Interviewer: Let's start with the surface this antibody covers. The target is a DinB family protein from Flavobacteriaceae, and the binder lies across several of its helices and one loop. Every structure and every verdict here is the output of a prediction model; nothing is measured at the bench.

Target: MNDPKNIAEEFSKNLERFRDLLENCTAEERNWKPSPSSWCLLELLGHLYDEECFDFRARIQHLFEHPNTAPPPIDPQGWVETHAYLKQDYGIAWKRFAKAREESLLWLQKNEEGPWQNEFNHPHFGRMSAALFLTNWLAHDYFHLRQIYKIKALFLEHHRGHSINYAGGL
Starting binder, heavy and light chains: VH: EVQLQESGPSLVKPSQTLSLTCSVTGDSVTLRLWSWIRKFPGNKLEYMGYIDLKGITHYHPSLKSRISITRDTSKNQYYLQLNSVTTEDTATYYCASGGYTVWGAGTTVTVSS VL: DIVLTQSPATLSVTPGDSVSLSCRASQSVSTYLHWYQQKSHESPRLLIKYANMLHSGIPSRFSGSGSGTDFTLSINSVETEDFGMYFCQQSSSDPDTFGGGTKLEIK

Numbering runs straight along each chain. Binder residues carry "heavy" or "light"; the rest are the target's. What does the starting design touch?

Designer: Mostly a charged helical surface with greasy patches. Heavy D27 pairs with K5, heavy K54 with E102, and heavy L33 and L53 lie on Q109. Light Y32 sits on E65, light Y50 and M53 cover the loop around G114 and P115, light K49 pairs with E113, and light D94 with K110.

Interviewer: The first design combines heavy Y100L and light T31V. What do the old residues do?

Designer: Heavy Y100 has no steady contact. Light T31 hydrogen-bonds to the backbone of F64 and packs against E65. With both swaps, the design is expected to be a stronger binder, so it becomes the baseline. Light V31 keeps the E65 packing but loses the hydrogen bond, and heavy L100 still touches nothing steadily. The contacts don't explain the gain.

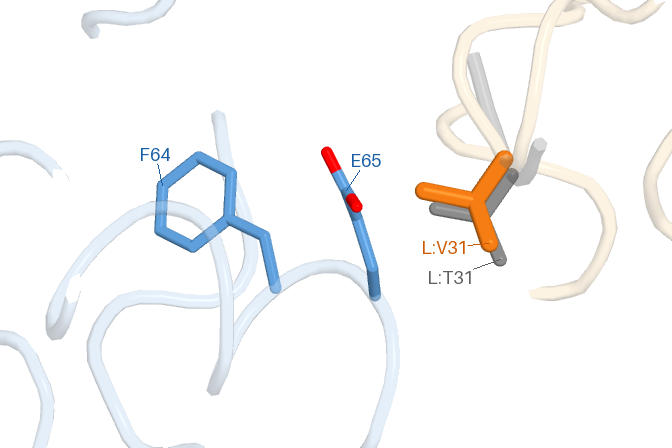
Light T31V near the target's F64 and E65, with the old side chain gray, the new one orange and target residues blue. Each close-up shows one of several predicted models, with close polar atoms joined by dashes; the discussion ignores those that don't recur across predictions.

Interviewer: Next come heavy L33A and L53F. Both leucines rest on Q109, and L53 adds a backbone hydrogen bond to it.

Designer: Predicted affinity decreases sharply, and the baseline stays. Heavy F53 keeps that hydrogen bond and reaches S12 and L105, while A33 still touches Q109. The smaller alanine probably fills less space, but the two swaps can't be separated.

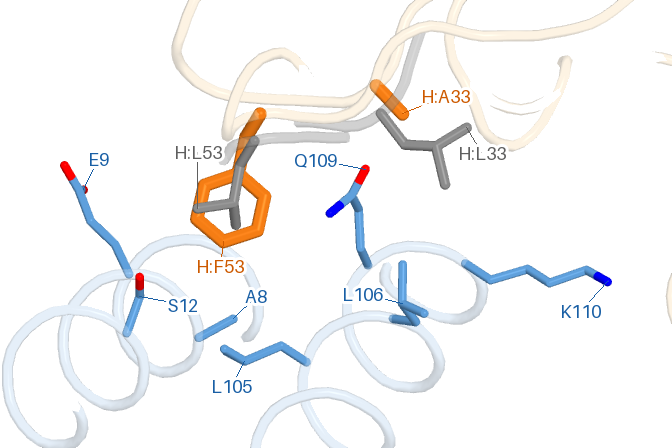
Heavy L33A and L53F beside the target's S12, L105 and Q109.

Interviewer: Then heavy L33K and L53I, with light Y32W. That tyrosine hydrogen-bonds to E65 and packs on E65 and W107.

Designer: This one scores far below the baseline, which is kept. The model doesn't settle on a reliable placement, so there are no new contacts to read. Tryptophan can't replace the tyrosine's hydroxyl, which may matter at E65, though any of the three swaps could be at fault.

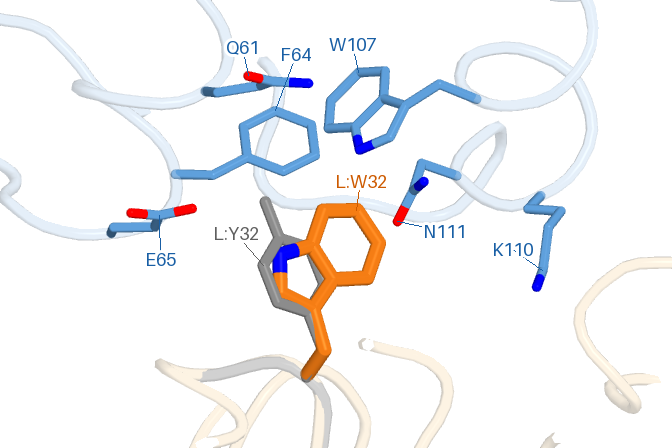
Light Y32W, laid onto the earlier design's pose, near the target's E65 and W107.

Interviewer: What about light Y50E, M53D and D94V together?

Designer: Light Y50 packs on F64, N111 and the E113 to P115 loop, and hydrogen-bonds to N111. M53 covers G114 and P115, and D94 pairs with K110. The triple swap is expected to be a much weaker binder, again without a trustworthy pose, and isn't adopted. A likely factor is charge: two new acids arrive near E113, and the acid facing K110 disappears.

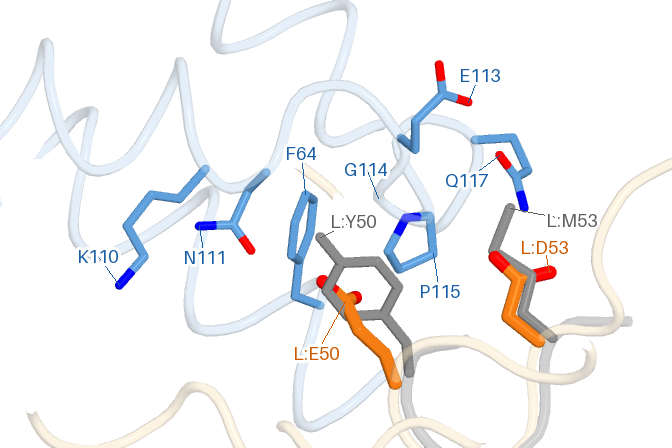
Light Y50E and M53D, laid onto the earlier design's pose, near the target's N111, E113, G114 and P115.

Interviewer: On the heavy chain, L31F, R32I and L33G change three neighbors. L31 packs on E9, R32 pairs with E112 despite lying near K5, and L33 rests on Q109.

Designer: Predicted affinity falls a long way, so the baseline is unchanged. No dependable interface emerges. Isoleucine can't pair with E112 and glycine has no side chain to cover Q109, so either loss could contribute.

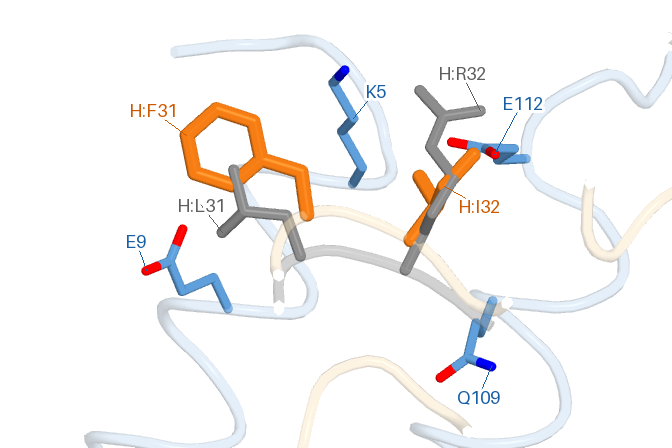
Heavy L31F and R32I near the target's K5, E9, Q109 and E112.

Interviewer: Heavy R32L, heavy K54V and light Y50M come next. What is at stake?

Designer: The R32 pairing with E112, and light Y50's contacts with N111 and the loop. Heavy K54 now sits near R19, a like charge. The design scores far below the baseline and is dropped, with no confident arrangement to inspect. Methionine lacks tyrosine's ring and hydroxyl, a plausible cost at light 50, but nothing isolates it.

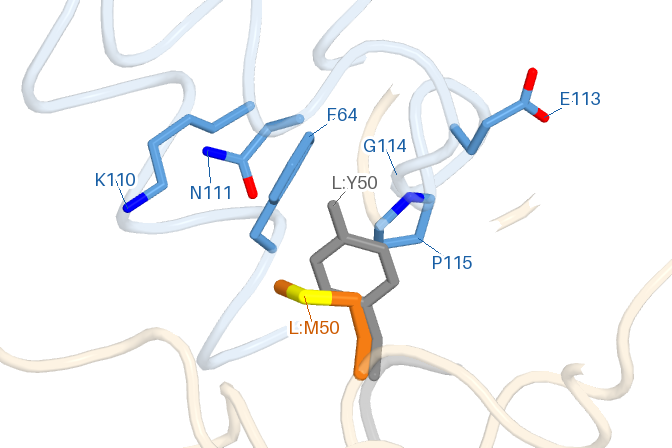
Light Y50M, laid onto the earlier design's pose, near the target's N111, E113, G114 and P115.

Interviewer: Now heavy D52G, I56L and T101R. D52 only grazes Q109, I56 has no steady contact, and T101 packs on E113.

Designer: The trio is expected to be a stronger binder, and all three swaps carry forward. Heavy R101 forms a salt bridge with E113, and L56 packs on E102 and L106. G52 still only grazes the surface. Opposite charges meeting at E113 probably help, though the credit is shared.

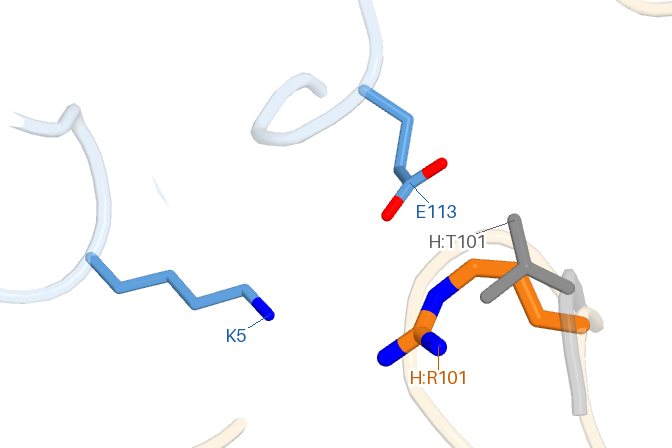
Heavy T101R near the target's K5 and E113.

Interviewer: Heavy T30A, heavy G55A and light S92K all replace residues without steady contacts. Does anything change?

Designer: Yes: predicted affinity increases, and this becomes the baseline. Light K92 forms a salt bridge with E65, while heavy A30 and A55 still touch nothing steadily. The new charge pair is the likeliest reason, but the swaps aren't tested apart.

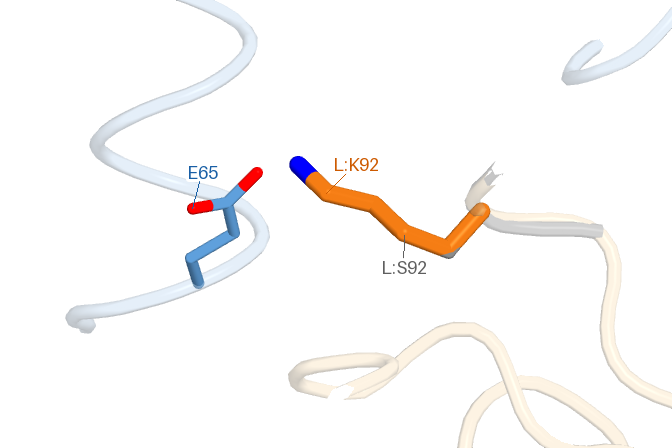
Light S92K near the target's E65.

Interviewer: Next are heavy G52D, light Y32D and light D96W. Light Y32 bonds to and packs on E65, and light D96 pairs with K110.

Designer: It is expected to be a weaker binder, so none of these is kept. Light D32 loses steady contact, W96 packs on K110 without a salt bridge, and heavy D52 packs on Q109. Light S30 picks up a hydrogen bond to E65. An acid at light 32 probably suits acidic E65 poorly.

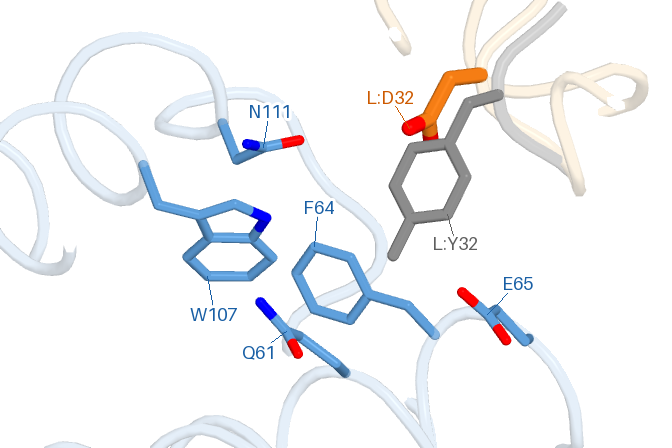
Light Y32D near the target's E65 and W107.

Interviewer: And heavy K54P with light K49D and Y50W? By now K54 packs on S12, L15 and L105 and pairs with E16.

Designer: This design scores far below the baseline, which holds. Heavy P54 merely grazes S12 and L105. Light K49's salt bridge with E113 is gone, and D49 puts a like charge there instead, a likely penalty. Light W50 packs on F64, N111, G114 and P115 but loses tyrosine's hydrogen bond to N111.

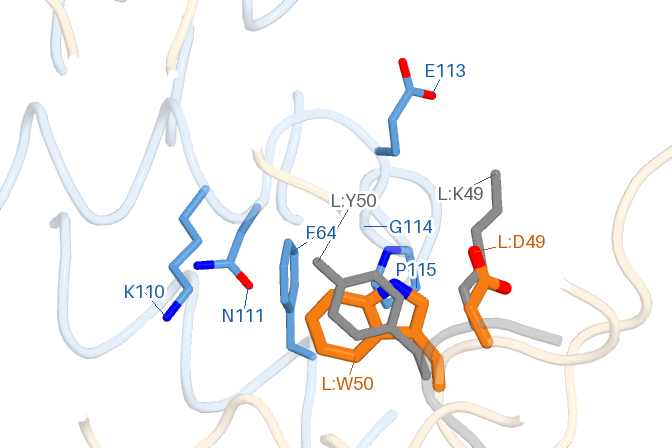
Light K49D and Y50W near the target's N111, E113, G114 and P115.

Interviewer: Heavy R32G and K54L remove two positive charges. R32 currently packs on K5.

Designer: The result is level with the baseline, so the swaps aren't adopted. Heavy L54 keeps S12 and L105 but gives up the E16 salt bridge. G32 makes a backbone hydrogen bond to Q109, and heavy D27 pairs with K5. These gains may offset the losses.

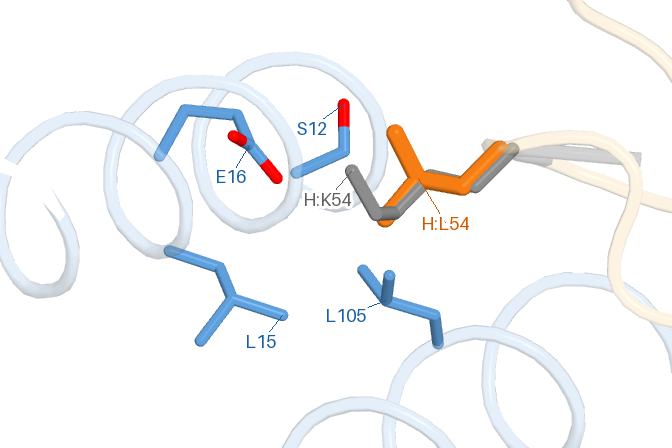
Heavy K54L near the target's S12, L15, E16 and L105.

Interviewer: What of heavy L31I, L33Q and L56F? L31 packs on E9 and bonds to Q109 through its backbone, L33 packs on Q109 and K110, and L56 on E102 and L106.

Designer: Predicted affinity decreases, and the baseline remains. Heavy Q33 keeps its packing and bonds to the backbone of L106, but I31 and F56 only graze the target. The weakened contacts at 31 and 56 may outweigh that extra bond.

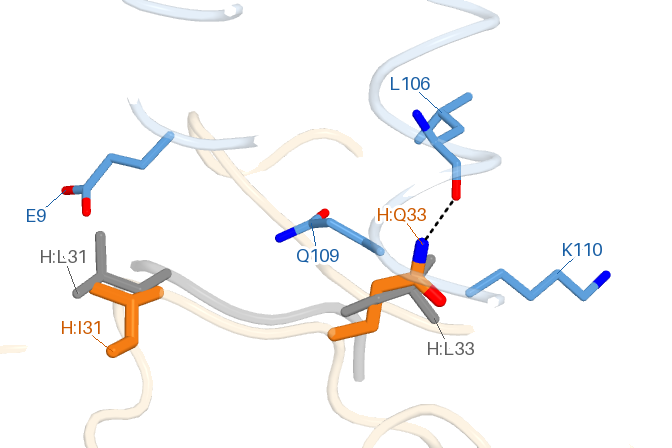
Heavy L31I and L33Q near the target's E9, L106, Q109 and K110.

Interviewer: Heavy R32G and K54L return, now with light S30A. S30 packs on E65.

Designer: Again there is no meaningful difference from the baseline, which stays. Light A30 still packs on E65, and the heavy swaps behave much as before. Since the pair without S30A also comes out level, that hydroxyl seems to matter little here.

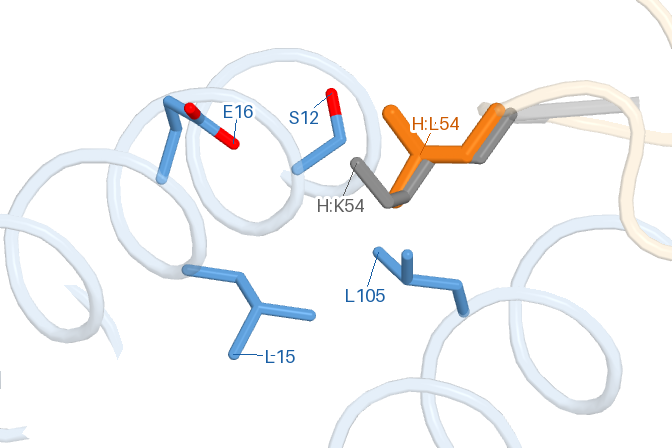
Heavy K54L, in the design that also carries light S30A, near the target's S12, L15, E16 and L105.

Interviewer: Heavy R32E reverses a charge beside K5, and heavy L53F replaces a leucine that packs on A8, E9 and Q109.

Designer: Despite a new salt bridge between E32 and K5, the pair scores below the baseline and is set aside. E32 also sits near E112, a like charge. F53 shifts to E102, L105 and L106, and heavy K54 loses S12 and L105. Phenylalanine's bulk may disturb that packing.

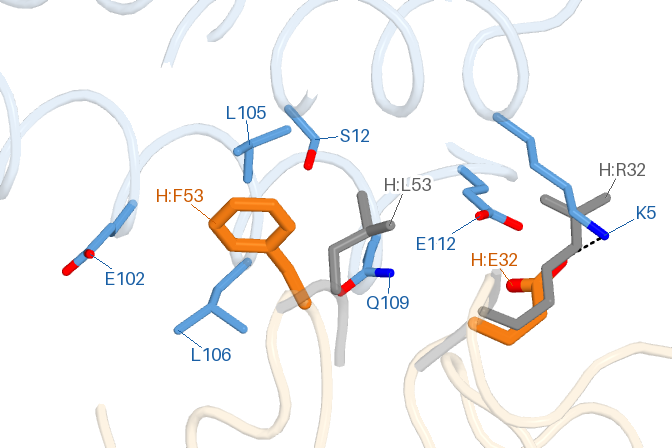
Heavy R32E and L53F near the target's K5, E102, L105, L106 and E112.

Interviewer: Heavy L53F appears once more, this time with light V31H. V31 packs on E65.

Designer: A weaker binder is expected, so the baseline doesn't move. Heavy F53 makes the same shift, and K54 loses the same contacts. Light H31 trades packing for a hydrogen bond to E65's backbone. The repeated pattern points toward F53, without proving it.

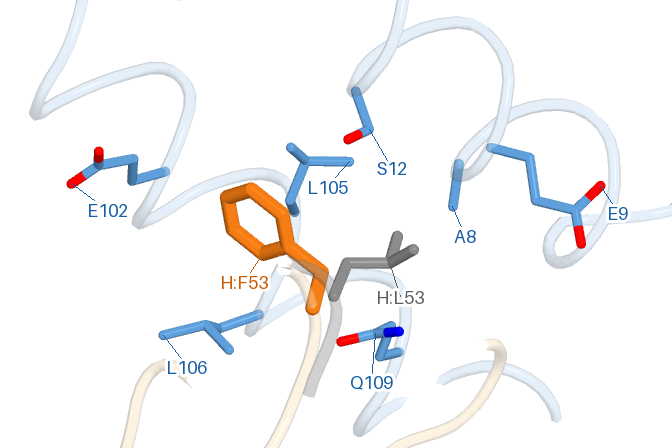
Heavy L53F near the target's A8, E9, E102, L105, L106 and Q109.

Interviewer: Finally, heavy R32Q and G99Q with light K49H. G99 grazes K110, and K49 pairs with E113.

Designer: The prediction is a tie, and the baseline is retained. Heavy Q32 bonds to E112, and Q99 bonds to the backbone of Q109 and packs on K110. Light H49 only grazes E113. New polar contacts may compensate for the lost salt bridge.

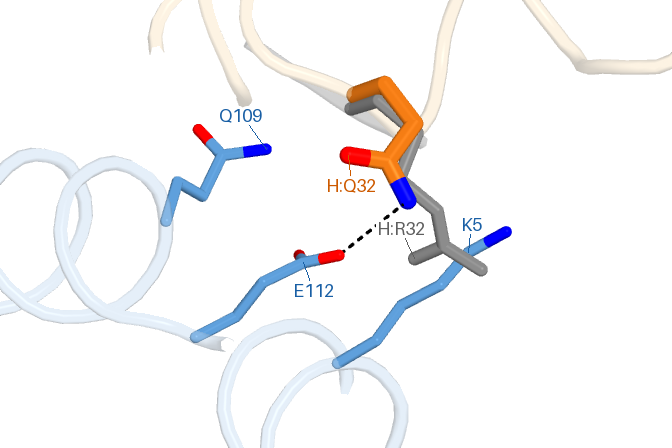
Heavy R32Q near the target's K5, Q109 and E112.

Interviewer: So which design stands at the end?

Designer: The one that adds heavy T30A, heavy G55A and light S92K to the earlier gains. It is predicted to be a far stronger binder than the start, with a confident modelled interface.

Final binder, heavy and light chains: VH: EVQLQESGPSLVKPSQTLSLTCSVTGDSVALRLWSWIRKFPGNKLEYMGYIGLKALTHYHPSLKSRISITRDTSKNQYYLQLNSVTTEDTATYYCASGGLRVWGAGTTVTVSS VL: DIVLTQSPATLSVTPGDSVSLSCRASQSVSVYLHWYQQKSHESPRLLIKYANMLHSGIPSRFSGSGSGTDFTLSINSVETEDFGMYFCQQSKSDPDTFGGGTKLEIK

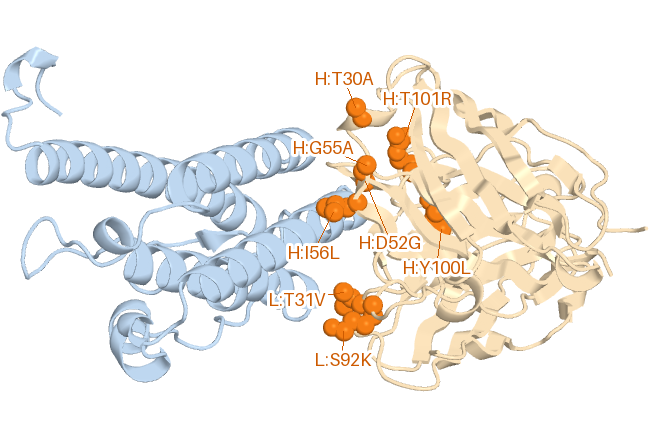
The whole final complex, with the target pale blue, the binder pale orange and the side chains that differ from the start as orange spheres.

Interviewer: What does this target want from a binder?

Designer: The predictions favor matched charges around a well-fitted core. Basic side chains suit the acids: heavy R101 and light K49 at E113, and light K92 at E65. Acids at light 94 and 96 suit K110. An acid at light 49, 50 or 53, close to E113, looks risky.

For the core, keep leucine at heavy 31, 33, 53 and 56. Every replacement tried for these leucines sits in a weaker design, though always with companions. Keep tyrosine at light 32 and 50, where a ring and a hydroxyl both find partners; other aromatics don't rescue either position, again in mixed designs.

Some positions are forgiving. Heavy 32 accepts glycine or glutamine in designs that tie, while glutamate appears in a weaker one. Heavy 54 accepts leucine, but valine and proline appear only in much weaker combinations. Light K49 can become histidine when other contacts are added. The broad caution is against trading a snug leucine for bulk, or placing like charges together.